Substitutions in a nanobody designed against a bacterial beta-ketoacyl synthase N-terminal domain-containing protein

The surface covered by the nanobody, on a bacterial beta-ketoacyl synthase N-terminal domain-containing protein, was mostly helical, with adjoining loops and a short stretch of strand. It mixed nonpolar side chains with acidic and basic ones. All structures and binding outcomes described here were computed, and none was measured.

Target sequence: MNKFFITAHNCVTAADACGARLGTRFRRMDLSSQLALLAVESFAPHFESTPRDRVAIVLAARAGSLPTDVNFWEGRNAAGGLSPTIFTYTLPSAGIGEIAIRHRLTGPNLCFVGDSRDVLVEAKDFLRRNEADACVCVFVDVASPAFRKMIGCTEAAKATAALLQRNGPGLPANEFNLLSV

Starting nanobody (VHH) sequence: QVQLQESGGGLVQPGGSLRLSCAASGRTYSRYVDGWFRQAPGKGREFVASIRNSDGDTDYTDSVKGRFTISRDNAKNTMYLQMNNLKPEDTATYYCARAYSSILTKSGHLYQHWGQGTQVTVSS

In silico complex, binder last:
Amino acid sequence: MNKFFITAHNCVTAADACGARLGTRFRRMDLSSQLALLAVESFAPHFESTPRDRVAIVLAARAGSLPTDVNFWEGRNAAGGLSPTIFTYTLPSAGIGEIAIRHRLTGPNLCFVGDSRDVLVEAKDFLRRNEADACVCVFVDVASPAFRKMIGCTEAAKATAALLQRNGPGLPANEFNLLSV
Amino acid sequence: QVQLQESGGGLVQPGGSLRLSCAASGRTYSRYVDGWFRQAPGKGREFVASIRNSDGDTDYTDSVKGRFTISRDNAKNTMYLQMNNLKPEDTATYYCARAYSSILTKSGHLYQHWGQGTQVTVSS
């Protein structure tokens, strides 16, 4: 019985990041990293008893939310949805690094361009393989102004996040949709 | 979990002063931001002020700068809002709230705990 639970979740927008203050480091971050960091900030009480090397991070950016494709440097276990033709970028990996630094998380992490459903798949795999006891899950949807104009998209930039753990209380993970938070 | 209780509301004439208190009790996480929000009749809830527990850094909405001061007494686990030079536009229900965060935020949906509110009426 490997039922997992969502014990916390959050959704943040560009407006939330605009009104937020953490100091000089936060102001220097790109929007994607600001959203990711802000979305996860309240999760710390939920994993304070979990060893820091037992908390994984999985972060994905929506395909087309960056000016160019993203290359994937962590975990060697490229997400099942990633193509060998995916190319080089750093923006999603910056957000995962900021979360890891801020919360002193030293567990495995994975960053990719993909679908929000793939985030939970990868997170569950970390727990099933006993590589982590909790996983911070983040999906970032940040389109460049140029790309938004090209495709006619008016949706505001956002991040959605969830904390996956082995035990509740919380929502069973198989009933959770990261985009519906 | 933490319980928040406001006090100090009331009726005051324009130009007067009030001090609101927000007492916190229950389990405390070590890093948090406390804030004040207010809601006037027929309007949405708006940010007033916030304070970070670790270093006391503060933020204010523009309409209260210079008139309101947020502060915290860590020994009493109590946050305060000193409101001076009150105006009829300050009439609202005032709420205290806590976010488990080190990021000062004006976004109410990012606060996890809320008090029940205290009425402030500034009547000419």

Residues are numbered sequentially along each chain, not by an antibody scheme. In the starting model, the binder's CDR3 lay across target V12, D16, A20 to L22, L38, E41 and P45. CDR2 met target R21, and CDR1 reached target A44, P45 and E48. Every substitution was made in the binder and compared with the parent sequence, meaning the best design at that point.

Trial 1. R31Y+H109N replaced a CDR1 arginine that lay near the like charge of target R102 and a CDR3 histidine that hydrogen-bonded to and rested against target D16. Given these substitutions, the model expected greatly diminished binding. The variant could not be placed on the target with confidence. Losing the histidine's fit against target D16 may have outweighed any relief of repulsion, although either change could have been responsible.

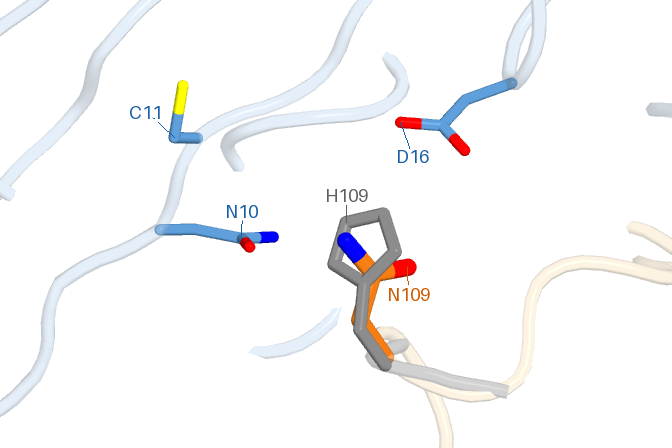
H109N in the variant laid onto the parent's pose, near target N10, C11 and D16, with the old side chain gray, the new one orange and target residues blue. Dashes in these pictures mark polar contacts in a single prediction; only those that persist from model to model count as bonds in the text.

Trial 2. Y29H+T58W changed a CDR1 tyrosine lying against target A44, P45 and E48, and a CDR2 threonine hydrogen-bonded through backbone to target R21. Incorporating both left predicted affinity about the same, and the parent sequence was kept. Binder H29 only grazed target E48, W58 retained the backbone bond, and Y100 gained contact with target A44. A backbone bond can survive a change of side chain, and the tyrosine's packing was apparently either dispensable or compensated.

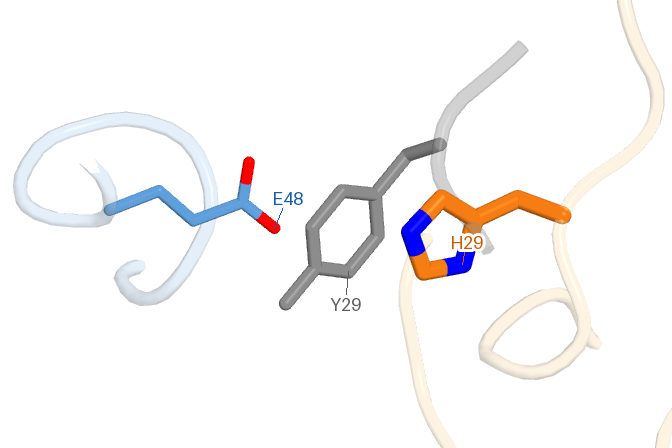
Y29H near target E48, with the parent laid onto the variant's pose.

Trial 3. I103R replaced the CDR3 isoleucine nestled among target A20, L22, L38 and E41. Where this substitution was made, predicted affinity fell steeply, and no reliable pose emerged. The site was largely nonpolar despite target E41, so a long, charged side chain probably fitted poorly and was costly to withdraw from water.

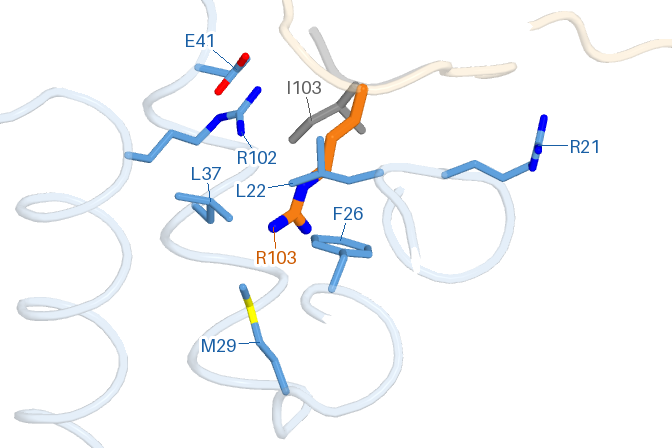
I103R in the variant laid onto the parent's pose, among target R21, L22, F26, M29, L37, E41 and R102.

Trial 4. D59N removed the charge from a CDR2 aspartate that lightly touched target G19 and R21. The mutant's predicted target binding was diminished. Binder N59 kept only a glancing contact with target R21. Because the two side chains are similar in shape, the likely loss was electrostatic attraction to that arginine, which does not require close packing.

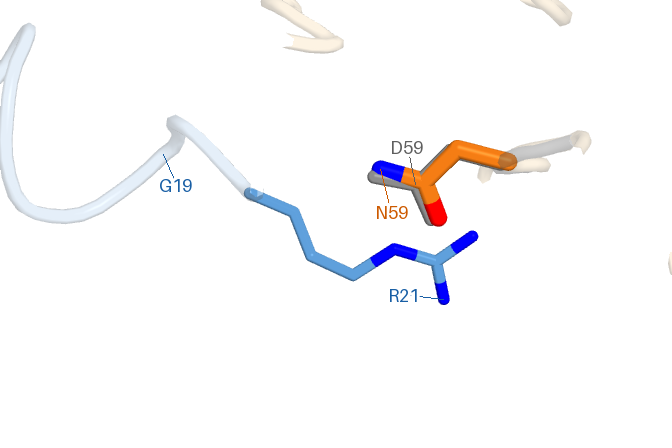
D59N beside target G19 and R21.

Trial 5. D57L+S101L+L110Y altered the CDR2 aspartate salt-bridged to target R21, the CDR3 serine resting on target E41, and the CDR3 leucine packed against target V12, D16 and L38. Within the binder, these changes greatly decreased modelled affinity for the target. The binding position became uncertain. Leucine could not preserve the salt bridge, and both larger CDR3 residues may have crowded the interface, but their effects could not be separated.

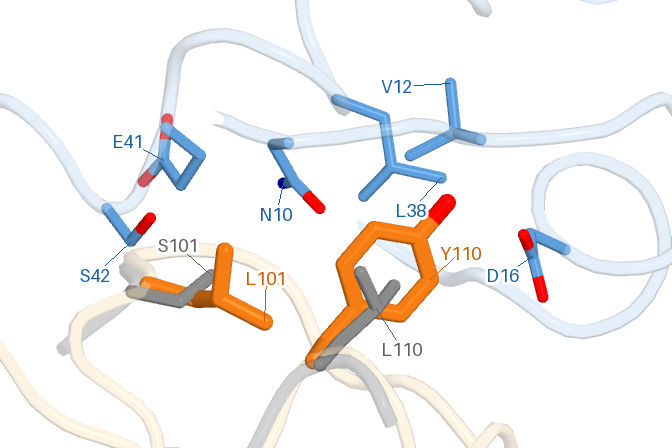
L110Y and S101L in the variant laid onto the parent's pose, with target N10, V12, D16, L38, E41 and S42.

Trial 6. I103K+L104E put charges at adjacent CDR3 positions. Binder I103 had occupied the site around target L22 and L38, while L104 had lain against target R21 and shared a backbone-to-backbone hydrogen bond with it. After these substitutions, the binder was predicted to bind far more loosely. No convincing complex was obtained. Glutamate might in principle have paired with target R21, but lysine in the nonpolar site probably met the same difficulty as arginine had.

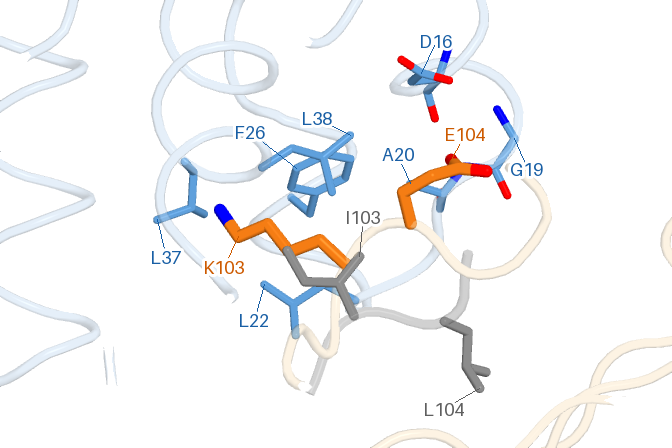
I103K and L104E in the variant laid onto the parent's pose, with target D16, G19, A20, L22, F26, L37 and L38.

Trial 7. L104P changed only the leucine that contacted target R21 through both side chain and backbone. Given this substitution, the model expected much weaker binding and found no dependable pose. Proline lacks a backbone amide hydrogen and restricts the chain's geometry. It may therefore have disrupted the pairing with target R21, while also giving up the leucine's packing.

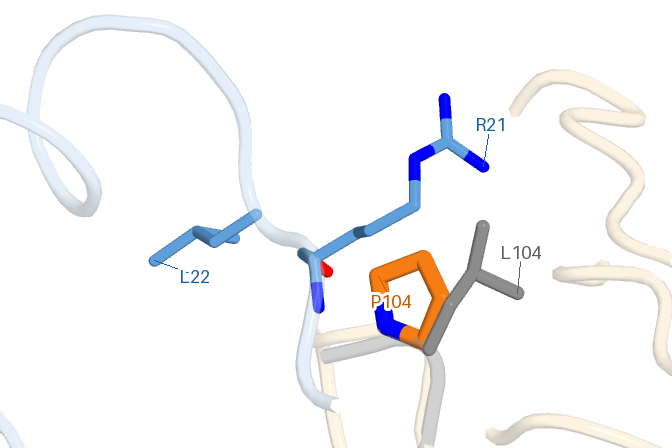
L104P in the variant laid onto the parent's pose, beside target R21 and L22.

Trial 8. I103V shortened by one carbon the side chain that sat among target A20, L22, L38 and E41. Incorporating it sharply reduced predicted affinity. Binder V103 touched the same residues, and binder S102 gained a hydrogen bond to target R102, so the contacts alone did not explain the loss. Valine may have filled the site less completely, which would mean that nonpolar character was not sufficient there.

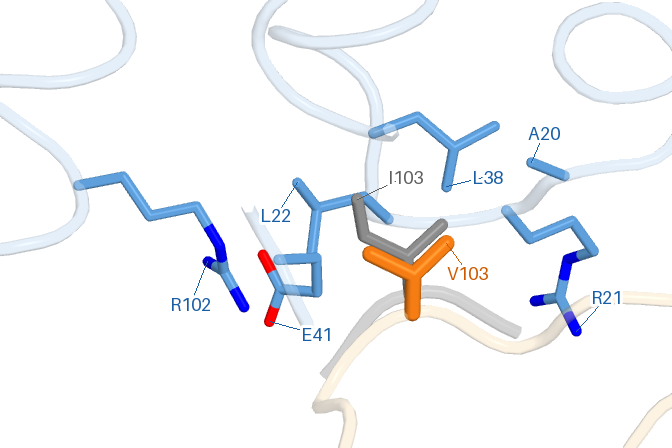
I103V among target A20, R21, L22, L38, E41 and R102.

Trial 9. S54E introduced an acid at a CDR2 position that had no consistent contact with the target. Where it was made, predicted affinity climbed, and the variant became the parent sequence. Binder E54 also lacked a stable contact, leaving the gain without a direct structural explanation. Longer-range attraction to the target's arginines was one possibility.

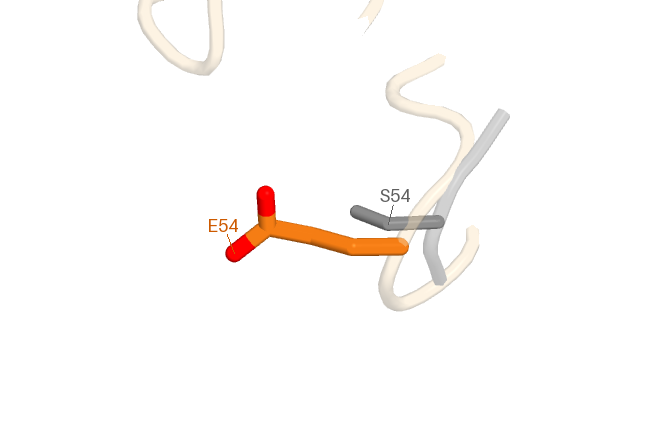
S54E, with no target residue close enough to be drawn.

Trial 10. S102H+I103M changed the CDR3 serine hydrogen-bonded through backbone to target E41 and the isoleucine that, in this parent, contacted target L22, L37, L38 and E41. The mutant's modelled binding was greatly diminished. Binder H102 kept the backbone bond and leaned on target L22. Binder M103 reached target F26 but left E41, and binder L110 lost its packing on target V12. The bulkier histidine or the flexible, unbranched methionine may have shifted the loop, and the added contacts did not make up for it.

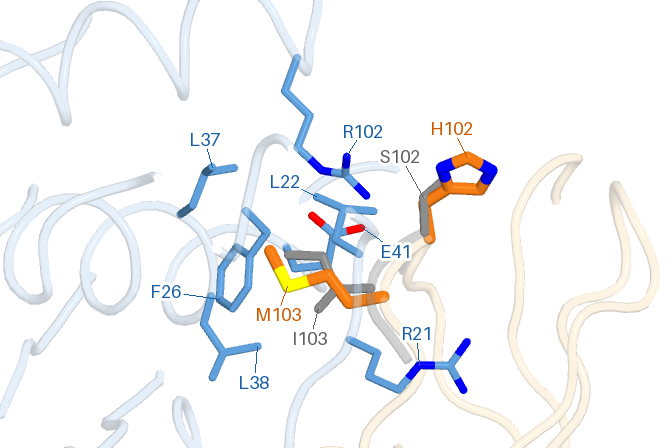
I103M and S102H with target R21, L22, F26, L37, L38, E41 and R102.

Trial 11. R52L+Y100R replaced a CDR2 arginine that brushed target R21 and L22 and a CDR3 tyrosine that lay on target P45. Together, the changes greatly decreased the binder's computed affinity. Binder L52 had no lasting contact, and R100 only skimmed target E41, S42 and P45. Binder D59 settled against target R21, but Y29 came away from target A44 and P45. A charged residue may have suited the area around that proline poorly, although R52L was not tested separately.

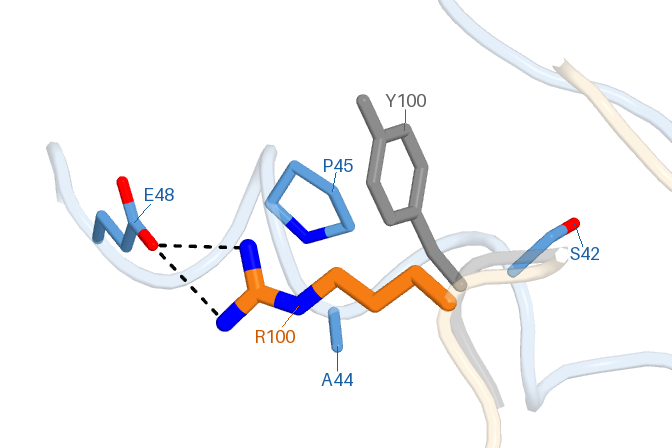
Y100R near target S42, A44, P45 and E48.

Trial 12. S101R enlarged the CDR3 serine that rested against target E41. After this substitution, the binder was expected to bind much more loosely, and its pose could not be assigned confidently. Opposite charge was evidently not enough. Together with the variant containing S101L, the result suggested that this position had little room for a large side chain.

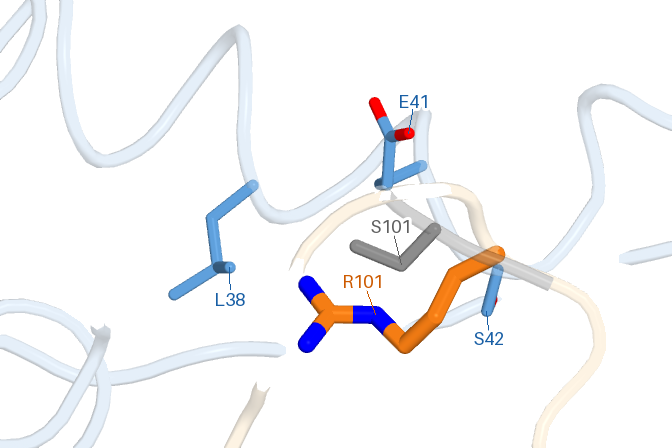
S101R near target L38, E41 and S42.

Trial 13. A99S added a hydroxyl to a CDR3 residue with no persistent target contact. Given this substitution, the model expected diminished binding. Binder S99 likewise stayed off the target, and binder D59 gained a salt bridge to target R21, so the contacts did not account for the decline. An effect on the conformation of CDR3 was possible.

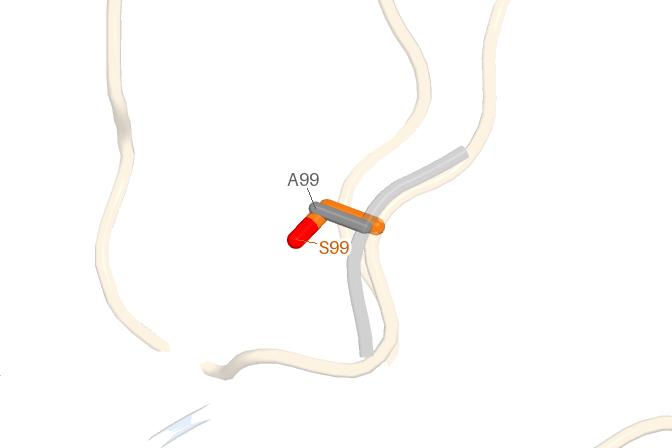
A99S, with no target residue near enough to be shown.

Trial 14. S30K+R52S+Y100W changed a CDR1 serine without regular target contact, the CDR2 arginine at the edge of target R21 and L22, and the CDR3 tyrosine on target P45. Incorporating them boosted predicted affinity, and all were carried into the new parent sequence. Binder W100 still lay on target P45, whereas K30 and S52 made no steady contact. A broader ring against the proline, or removal of a positive charge near target R21, could have helped, but neither was isolated.

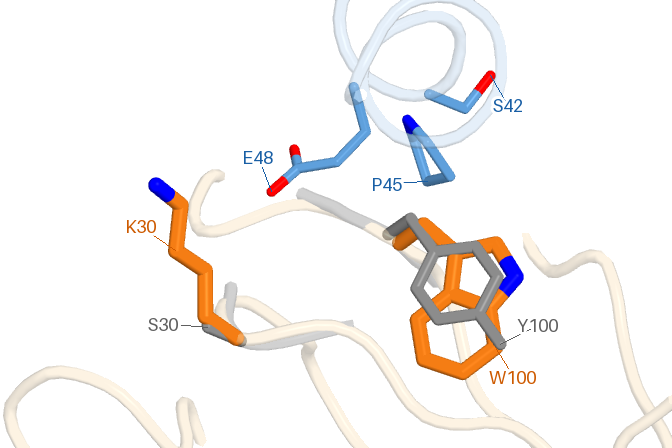
Y100W and S30K with target S42, P45 and E48.

Trial 15. Y29N+S102L replaced the CDR1 tyrosine on target A44, P45 and E48 and the CDR3 serine, which now hydrogen-bonded to target R102 in addition to its backbone bond with target E41. Where both were made, predicted affinity slipped, and the parent was retained. Binder N29 barely reached target P45 and E48. Binder L102 kept only the backbone bond, and L110 lost contact with target V12. Since reduced packing at binder position 29 had been tolerated in trial 2, added bulk at position 102 was a plausible, though unproven, cause.

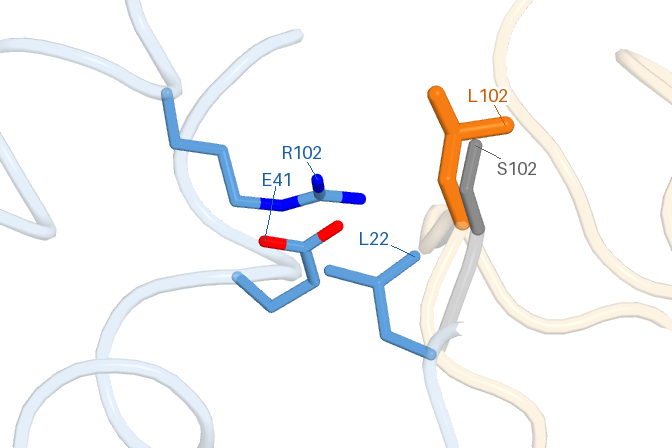
S102L beside target L22, E41 and R102.

Trial 16. S102W+S107R enlarged two CDR3 serines, the first bonded to target E41 and R102 and the second to target D16. The mutant's predicted binding was severely diminished. Binder W102 lay against target R102 but lost both hydrogen bonds, while R107 packed on target A15 and D16 and formed a salt bridge with the latter. Binder L110 again left target V12, as in each earlier variant with a larger residue at position 102. This recurrence suggested that bulk there displaced the loop, although S107R may have contributed.

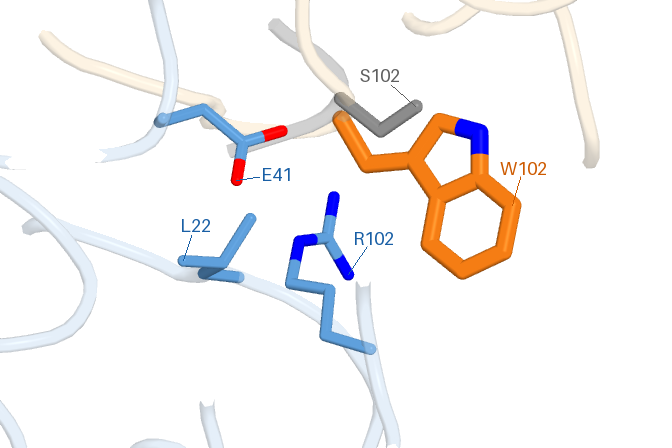
S102W beside target L22, E41 and R102.

Trial 17. W100L+S102G reduced the size of the CDR3 tryptophan on target P45 and of the serine bonded to target E41 and R102. Within the binder, these changes increased predicted affinity, and the variant became the parent sequence. Binder L100 only brushed target E41 and S42. Binder G102 kept the backbone bond to target E41, and binder E54 now formed a salt bridge with target R102. Packing was lost between binder Y29 and target A44 and E48, and between binder S101 and target E41. Glycine may have made room for the new ion pair, but the credit could not be divided between the substitutions.

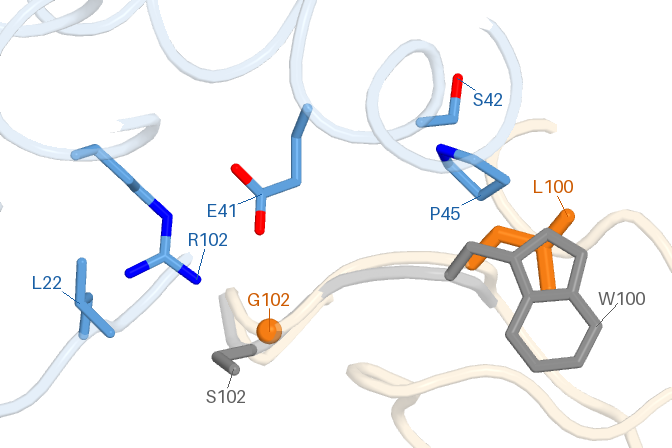
S102G and W100L with target L22, E41, S42, P45 and R102.

Trial 18. R31K+L100Y+L104G changed the CDR1 arginine, which now packed against target R102 and hydrogen-bonded to its backbone despite their like charges. It also replaced the CDR3 leucine near target E41 and S42 and the one lying on target R21. After these substitutions, the binder was predicted to bind far more loosely. Binder K31 kept only the unfavorable proximity of charges, and G104 kept its backbone bond without the packing. Binder Y100 and S101 regained contact with target P45 and E41, respectively, but T58 lost its bond to target R21 and I103 withdrew from target L37. Weakened contacts at both target arginines probably outweighed the recovered packing.

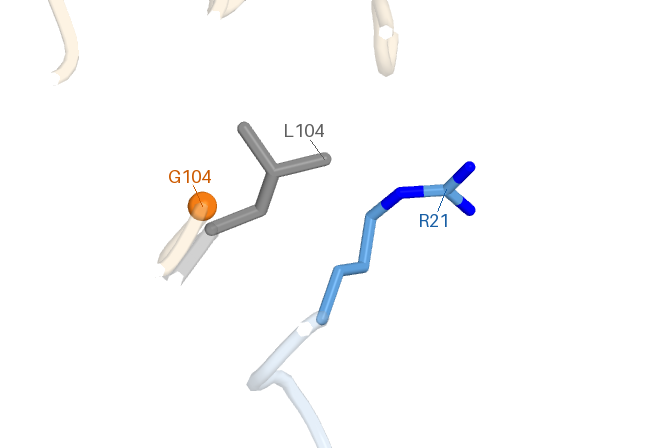
L104G beside target R21.

The best design overall came from trial 17 and differed from the start by S30K+R52S+S54E+Y100L+S102G. Its predicted binding was far better than that of the starting nanobody, and its interface was modelled with confidence.

Final sequence: QVQLQESGGGLVQPGGSLRLSCAASGRTYKRYVDGWFRQAPGKGREFVASISNEDGDTDYTDSVKGRFTISRDNAKNTMYLQMNNLKPEDTATYYCARALSGILTKSGHLYQHWGQGTQVTVSS

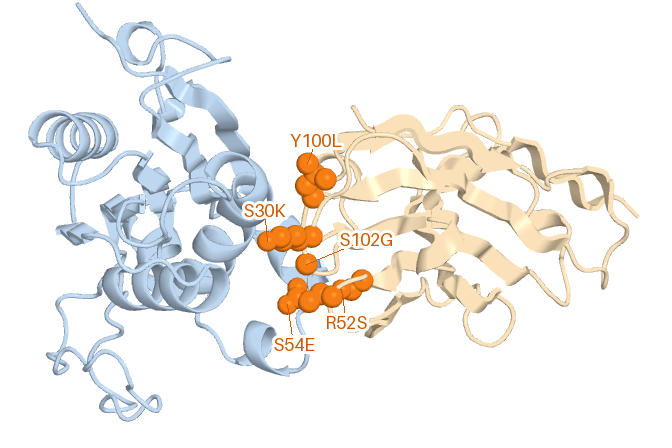
The whole final complex, with the target pale blue, the binder pale orange and side chains that differ from the start shown as orange spheres.

The predictions favored a closely fitted CDR3 flanked by polar contacts. Isoleucine at binder position 103 suited the site formed by target L22, L37, L38 and E41, and every variant with a smaller, unbranched or charged replacement fared much worse. Binder L104 supplied both packing and a backbone bond to target R21. Binder L110 covered target V12 and L38, while S107 and H109 hydrogen-bonded to target D16, although these three were changed only in combinations. Small residues were favored at binder positions 101 and 102, with the latter keeping its backbone bond to target E41. Position 100 accepted aromatic or aliphatic side chains in different backgrounds.

Around this core, the models favored acids facing the target's arginines, with binder D57 and D59 at target R21 and binder E54 at target R102. The best design also retained binder R31 against target R102, R27 paired with target E48, and Y29 on target P45. The predictions disfavored proline at binder position 104, serine at 99, loss of charge at 59, bulk at 101 or 102, and basic residues at 100, 101 or 103, even with an acidic target residue nearby.